Biochemist: Our target is a DUF3303 domain-containing protein from an unclassified Nitrospinota bacterium, and the binder is an 80-residue minibinder. Here are the two starting sequences.
Target: MLFYAEFEMLPGIQYETVNSKILSWEREMESKPSNFKILGKYGFYGARKGFFLIETDDTDSFYACIKHFRDVYLWNLKPIHPLTDFIKIKRGKHQ
Starting binder: MSEEDKKILKKLKKALKIQDKLIEKVYKEYKGKDPLEKLFVSIFVRPSGEIVLRHPKNPSVAFLIEDEDNEDKFIDKVIN

Co-folded model of the target and the binder:
């Protein structure tokens, strides 16, 4: 399952604190199973918002990620799909 | 894992199951239609550990995840 895991930085949180949390998360992930993947981490210019692109079916690892940033982010988790999956679904229904 | 962590994880698992149920219902009920016509709910995770499902178009329609709550009424509002 793919997720657009949008976040907003909590009031008063500095970017330096967020950067430190990201670096510590990356060290933690070096020892974890490969079935949880952060495909990318992005911030919006001019806003205290960003998103992670997450691929996972492992809810425990997903929660560990959410928990790691709980003191710096408000999370909004949105399921997403590749646009090509819509094309595949249409073809499957015709066949 | 703390007891607080166990409770929040259980709520997240419930929220994800409700999303899976919604995804399945949308695809099943809209045969021959574009399944992208329906918006899926957002899962908000607050710093407190509260988890809220919100209607994709009407932000006043929401469902606070609790252990004993039944999601059926919320699901009907999202689909209909």
């Amino acid at each position: 399952m793919l997720f657009y895991a949008e976040f907003e930085m909590l009031p008063g949180i500095q970017y330096e604190t967020v950067n430190s949390k990201i670096l510590s998360w990356e060290r933690e992930m070096e020892s974890k199973p490969s079935n949880f993947k952060i495909l990318g981490k992005y911030g919006f210019y001019g806003a205290r918002k960003g998103f992670f692109l997450i691929e996972t079916d492992d809810t425990d690892s997903f929660y560990a990620c959410i928990k790691h940033f709980r003191d710096v982010y408000l999370w909004n988790l949105k399921p997403i799909h590749p646009l090509t999956d819509f094309i595949k679904i249409k073809r499957g229904k015709h066949q | 894992m703390s007891e607080e962590d166990k409770k929040i994880l259980k709520k997240l698992k419930k929220a994800l199951k409700i999303q899976d149920k919604l995804i399945e219902k949308v695809y099943k009920e809209y045969k021959g239609k574009d399944p992208l016509e329906k918006l899926f709910v957002s899962i908000f995770v607050r710093p407190s550990g509260e988890i809220v499902l919100r209607h994709p178009k009407n932000p006043s329609v929401a469902f606070l995840i609790e252990d004993e709550d039944n999601e059926d009424k919320f699901i009907d509002k999202v689909i209909n």
How does this binder sit on the target?

Structural biologist: It uses two elements. Along the binder's helix 1, D5, I8, L9, L12, K13 and L16 face target helix residues such as T59, D60 and Y63, with L16 also reaching F3. The binder's strand 1 runs beside a target strand: I43 and V45 make backbone hydrogen bonds with the target's L77 and W75. After that strand, the binder's P47 rests on the target's L10. All of this is computed, not measured: the complexes are models, and each ranking is a predicted binding effect scored from those models. Whether any of these designs binds in reality is unknown.

Biochemist: Take the R46K substitution first. R46 is on the binder's strand 1, with only light contact to the target's R70 and L74. What does lysine do?

Structural biologist: This mutant ranks about level with the starting design, which remains the current lead. K46 settles against the target's L74 more firmly than R46 did, but the positive charge is the same, which may be why the prediction hardly moves.

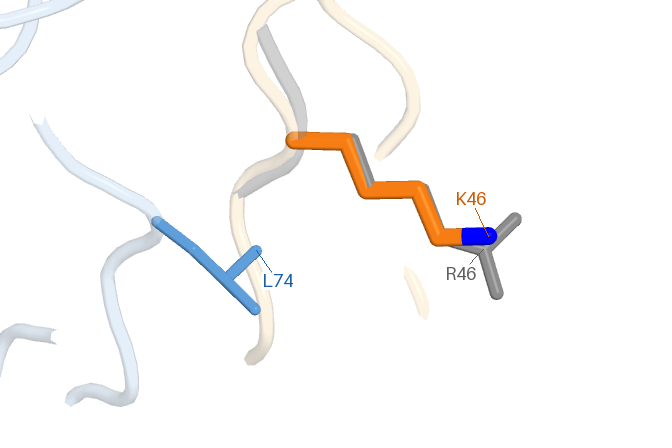
R46K on the binder, with the target's L74; the old side chain is gray, the new one orange and the target's residues blue. Only one of the repeated predictions is pictured each time, with dashes for its possible hydrogen bonds; the description keeps to bonds found in a majority of the models.

Biochemist: The next mutant has two substitutions on helix 1, L16D and Q19F. L16 lies against the target's F3 and T59, and Q19 against its P79. How does the pair fare?

Structural biologist: It ranks worse than the current lead, so neither change is kept. The model doesn't place either new side chain reliably, so I can't describe new contacts. Putting a charge where leucine met F3 is a likely cost, but the two changes came together and their effects can't be separated.

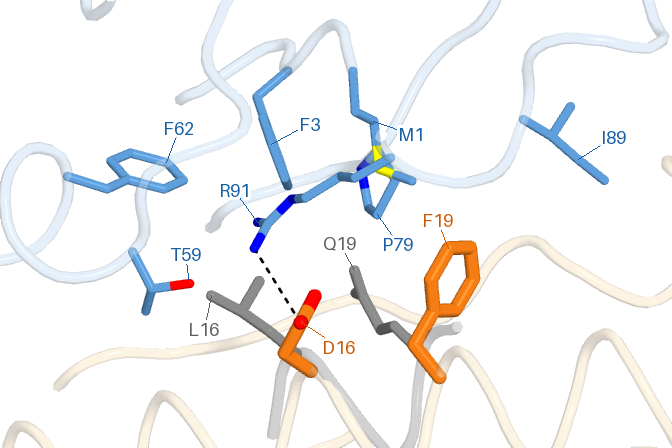
L16D and Q19F on the binder, with the target's M1, F3, T59, F62, P79, I89 and R91.

Biochemist: Now L36F. L36 is in a binder loop, touching the target's H81 and F86. Does an aromatic ring change anything there?

Structural biologist: Not noticeably: the mutant ranks about the same, and the current lead stands. F36 touches the same two target residues as L36. Both side chains are hydrophobic, so one probably substitutes for the other at this edge.

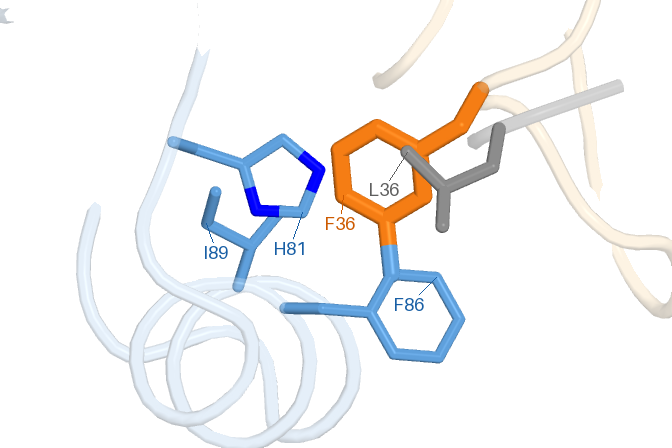
L36F on the binder, with the target's H81, F86 and I89.

Biochemist: S42D puts a negative charge on the binder's strand 1, where S42 has only slight contact with the target's N76, L77 and K78. What follows?

Structural biologist: Again the ranking is about even, and the lead is unchanged. D42 does form a salt bridge with the target's K78 and rests on N76, and a few neighbouring binder residues gain contacts too. Perhaps an exposed charge pair adds little here; the contacts alone would have suggested more.

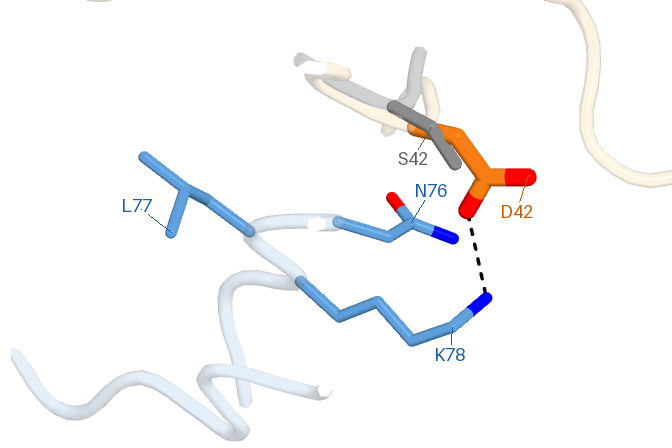
S42D on the binder, with the target's N76, L77 and K78.

Biochemist: Then a mutant with L12I on helix 1 and I43M on strand 1. L12 packs on the target's T59 and Y63, while I43 packs on L77 and pairs with it through the backbone. Better or worse?

Structural biologist: It ranks worse, and both substitutions are dropped. I12 keeps Y63 but loses T59, whereas M43 keeps everything I43 had with L77. The lost T59 contact may matter, but with two changes at once, neither can be blamed with confidence.

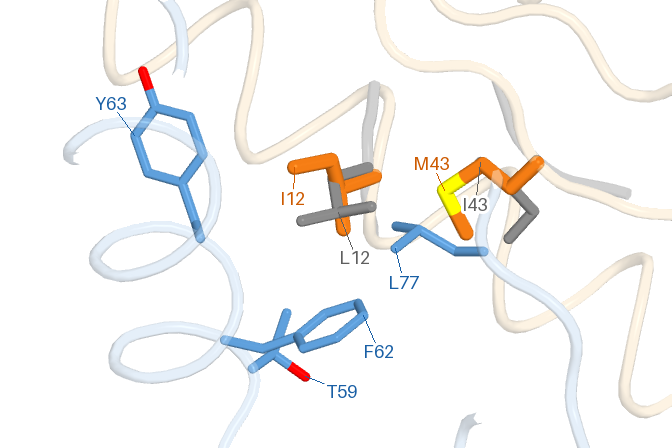
L12I and I43M on the binder, with the target's T59, F62, Y63 and L77.

Biochemist: The same helix position again, alone this time: L12F. What does phenylalanine do there?

Structural biologist: The mutant ranks better, so L12F is carried forward and becomes part of the current lead. F12 keeps the target's T59 and Y63 and adds F62, I66 and L77. Nearby, the binder's L16 also picks up F62, while D5 and L9 give up some packing. The larger aromatic side chain probably covers more of this greasy patch, and since it is the only change, the predicted gain belongs to it.

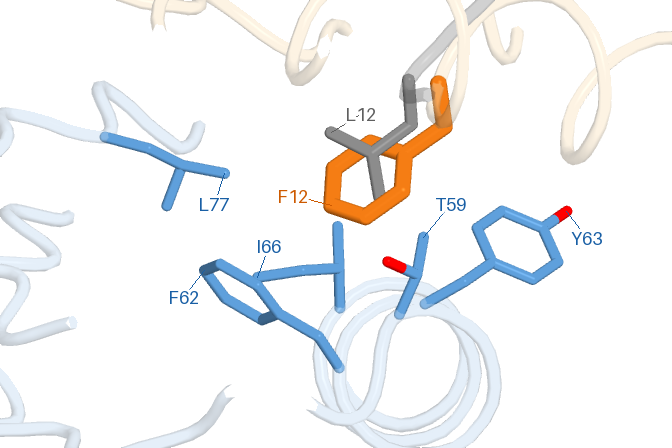
L12F on the binder, with the target's T59, F62, Y63, I66 and L77.

Biochemist: On top of L12F comes a mutant with L16M on the helix and F44Y on strand 1. L16 now touches the target's F3, T59 and F62; F44 touches L74 and N76. Where does it land?

Structural biologist: Roughly level with the current lead, so neither substitution is adopted. M16 holds all three of L16's contacts, in keeping with one hydrophobic side chain replacing another. Y44 keeps N76 but drops L74. Elsewhere, the binder's D5 and D20 gain salt bridges with the target's R70 and R91, with no visible benefit in the ranking.

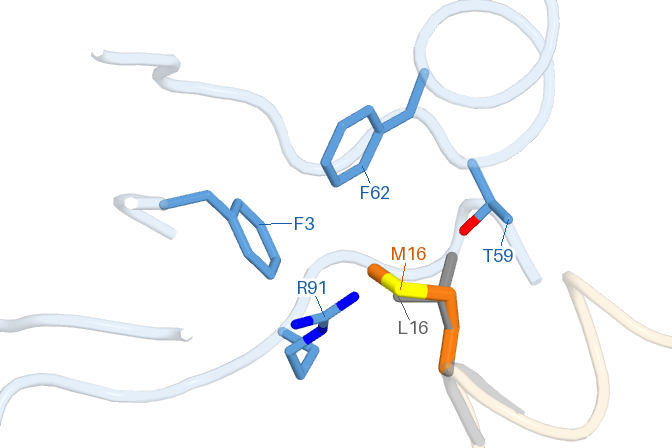
L16M on the binder, with the target's F3, T59, F62 and R91.

Biochemist: Next, I8L with L9D, neighbours on helix 1. In the lead, both I8 and L9 pack on the target's Y63. What does this pair do?

Structural biologist: It ranks worse, and the lead stays. L8 and D9 both still touch Y63, but D9 brings a negative charge close to the target's D60, also negative. That repulsion is the likeliest problem, though I8L came along with it and can't be cleared.

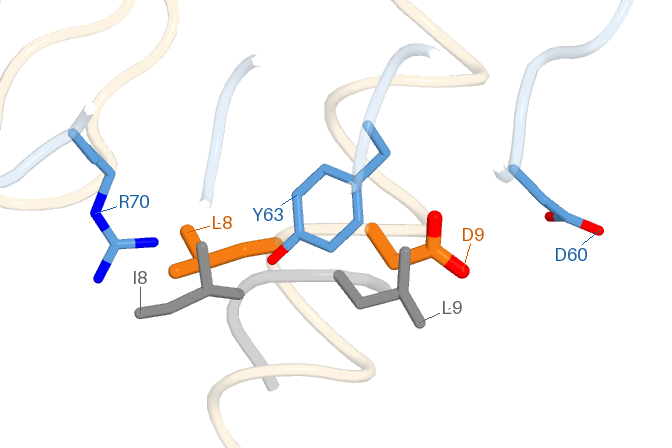
I8L and L9D on the binder, with the target's D60, Y63 and R70.

Biochemist: Another mutant combines R46S, on strand 1, with P59G, in a binder loop that has no steady contact with the target. R46 currently packs on the target's L74. What is the result?

Structural biologist: It ranks better, and both substitutions join the current lead. The contacts don't readily explain it: S46 has less hold on L74 than R46 had, and position 59 touches nothing steadily before or after. The binder's V41 gains the target's P79 and P47 gains L74, while F44 loses N76. Which substitution helps, or whether both do, remains open.

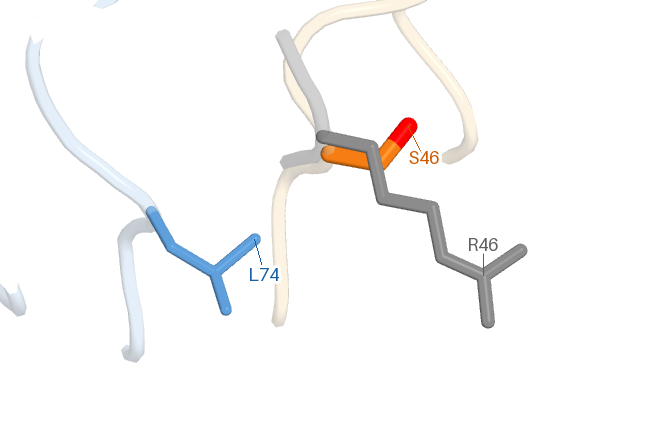
R46S on the binder, with the target's L74.

Biochemist: From that lead, try I23Y on helix 1 together with I43Q on strand 1. I23 packs on the target's P79, and I43 on L77. How does it rank?

Structural biologist: Far worse, so both are discarded. Y23 trades P79 for the target's H81. Q43 keeps the backbone pairing and still lies on L77, but it sets a polar side chain against a hydrophobic one, which may be part of the cost. The binder's V41 and P47 also lose their contacts with P79 and L74. The pair can't be untangled.

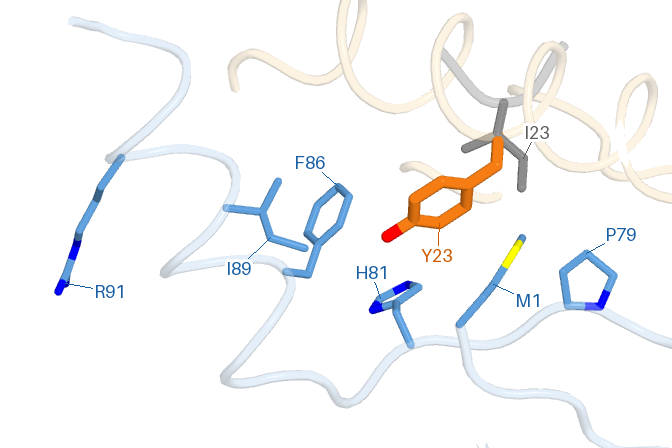
I23Y on the binder, with the target's M1, P79, H81, F86, I89 and R91.

Biochemist: L9T returns to the helix position beside the target's D60 and Y63, paired with G49S on the binder's strand 2, near the target's R70. What happens?

Structural biologist: This mutant ranks far worse, and the lead holds. S49 gains a hydrogen bond to R70, but T9 has only a faint hold on D60 and Y63. The binder's D5 also loses its hydrogen bond to Y63 and its packing on K67. Threonine is smaller than leucine and may simply cover too little of Y63, although G49S could share the blame.

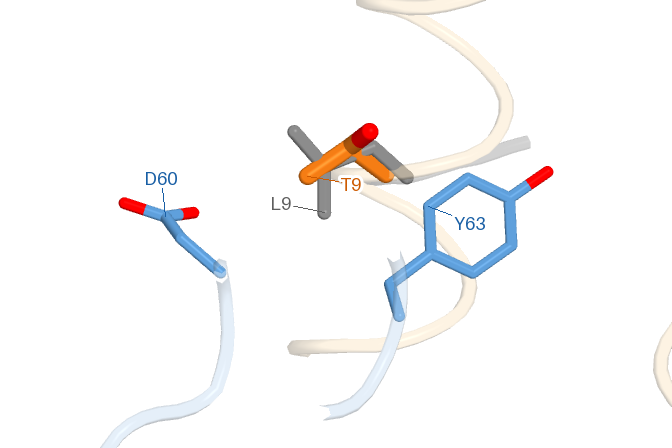
L9T on the binder, with the target's D60 and Y63.

Biochemist: What about D5E with L9K, both on helix 1? D5 hydrogen-bonds to the target's Y63 and has a salt bridge with K67; L9 packs on Y63.

Structural biologist: It ranks better, and both substitutions enter the current lead. K9 still packs on Y63 and adds a salt bridge with the target's D60. E5 keeps the hydrogen bond to Y63 and the packing on K67, but its salt bridge is now with R70. Opposite charges at both positions plausibly help, though the shares of the two can't be told apart.

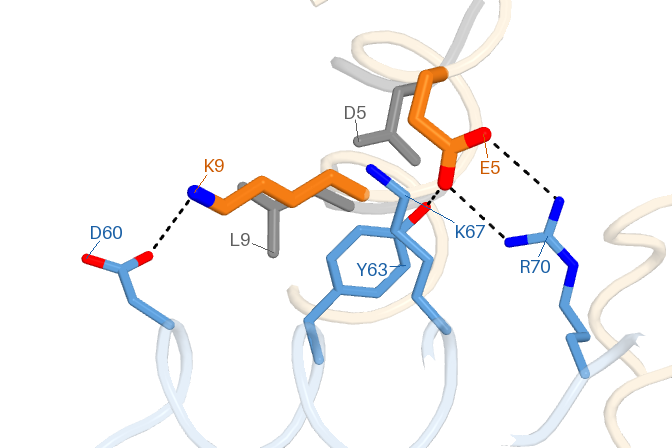
D5E and L9K on the binder, with the target's D60, Y63, K67 and R70.

Biochemist: Back to the strand: I43F, with P47S in the loop after it. P47 packs on the target's L10 and L74, and its backbone hydrogen-bonds to R70. What do the predictions say?

Structural biologist: They rank this mutant worse, so the lead is unchanged. F43 keeps the backbone pairing and packing with L77. S47 keeps the backbone hydrogen bond to R70 but loses L10 and L74. Losing that hydrophobic contact is a reasonable suspect, but I43F can't be ruled out.

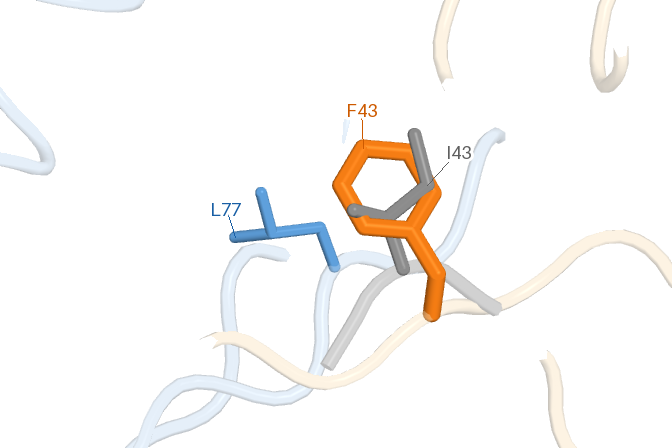
I43F on the binder, with the target's L77.

Biochemist: And I43V, a milder change, made with I18V on helix 1, where I18 has no steady contact with the target?

Structural biologist: Worse again, and neither is kept. V43 retains every contact I43 made with L77, and position 18 stays out of the interface. The binder's Q19, Y27 and S42 even gain contacts, while V41 loses P79. The contacts don't account for the drop.

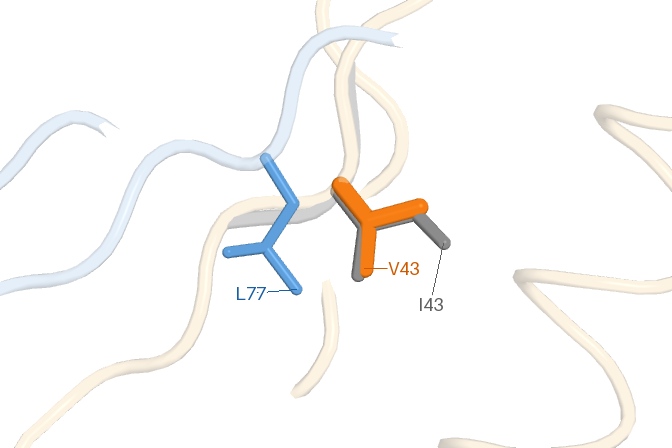
I43V on the binder, with the target's L77.

Biochemist: Then I43K beside F44L, two neighbours on strand 1. F44 packs on the target's L74. Does the strand accept them?

Structural biologist: The mutant ranks far worse, and the lead remains. The model gives no trustworthy placement for either new side chain. A charged lysine in place of the isoleucine facing L77 is a probable cause, but F44L changes at the same time.

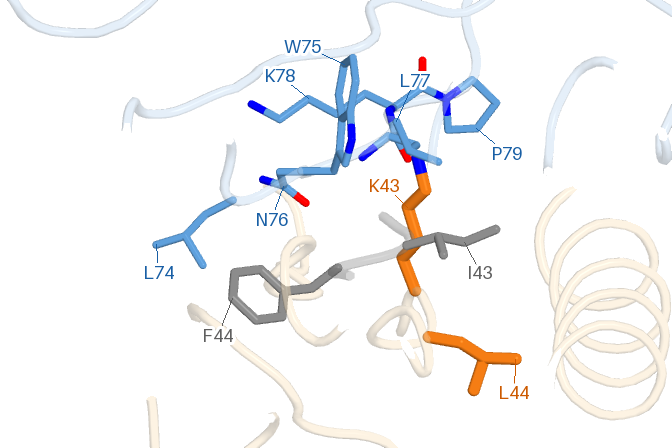
I43K and F44L on the binder, laid onto the earlier design's pose, with the target's L74, W75, N76, L77, K78 and P79.

Biochemist: Last, Y27L, on helix 1. Y27 makes no steady contact with the target in the current lead. What does leucine do?

Structural biologist: It ranks worse, so Y27 stays. L27 actually gains the target's I89, and the binder's S42 gains K78, while V41 loses P79. As the only substitution it carries the result, but the contacts don't show why.

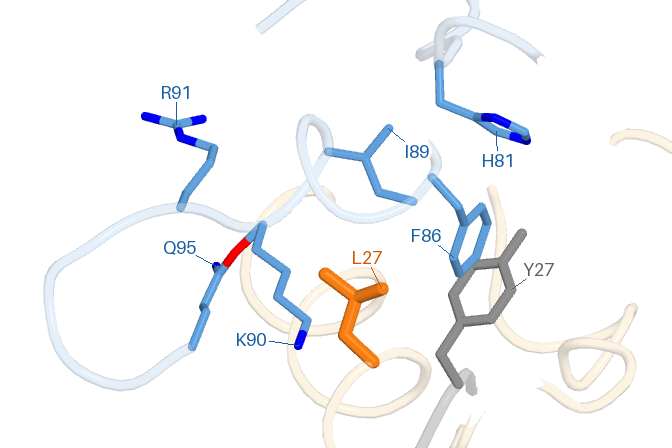
Y27L on the binder, with the target's H81, F86, I89, K90, R91 and Q95.

Biochemist: So which design finishes on top?

Structural biologist: The lead carrying D5E, L9K, L12F, R46S and P59G, which is predicted to rank far better than the starting design.
Final binder: MSEEEKKIKKKFKKALKIQDKLIEKVYKEYKGKDPLEKLFVSIFVSPSGEIVLRHPKNGSVAFLIEDEDNEDKFIDKVIN

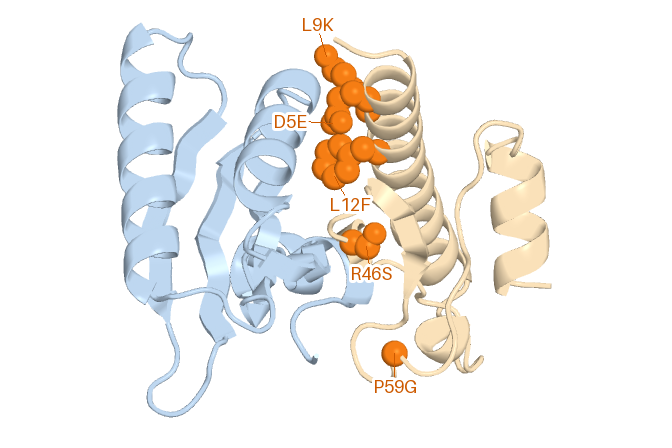
The whole final complex, with the target pale blue, the binder pale orange, and the side chains that differ from the start as orange spheres.

Biochemist: What, then, does this target want from a binder?

Structural biologist: The predictions favor a helix with a hydrophobic core and charged flanks. At binder position 12, a large aromatic suits the pocket of F62, Y63, I66 and L77; this is the clearest lesson, because L12F was tested alone. Position 16 wants a hydrophobic side chain against F3, T59 and F62: methionine appeared in a mutant that held level, aspartate in one that fell.

At position 9, beside D60 and Y63, lysine is favored, while aspartate and threonine both appeared in mutants that ranked worse. At position 5, an acid suits the target's K67 and R70. Those readings stay tentative, since every change at 5 and 9 had a partner.

On the strand, keep I43 against L77. Methionine, glutamine, phenylalanine, valine and lysine all came in mutants that ranked worse, the glutamine and lysine ones far worse, though always with a second change. Keep P47 too, for its hydrophobic contact with L10 and L74, and Y27, even though its role is unexplained.

Avoid negative charge near D60, and polar or charged side chains facing L77. And don't count on an added contact to improve the ranking: S42D gained a salt bridge and moved nothing.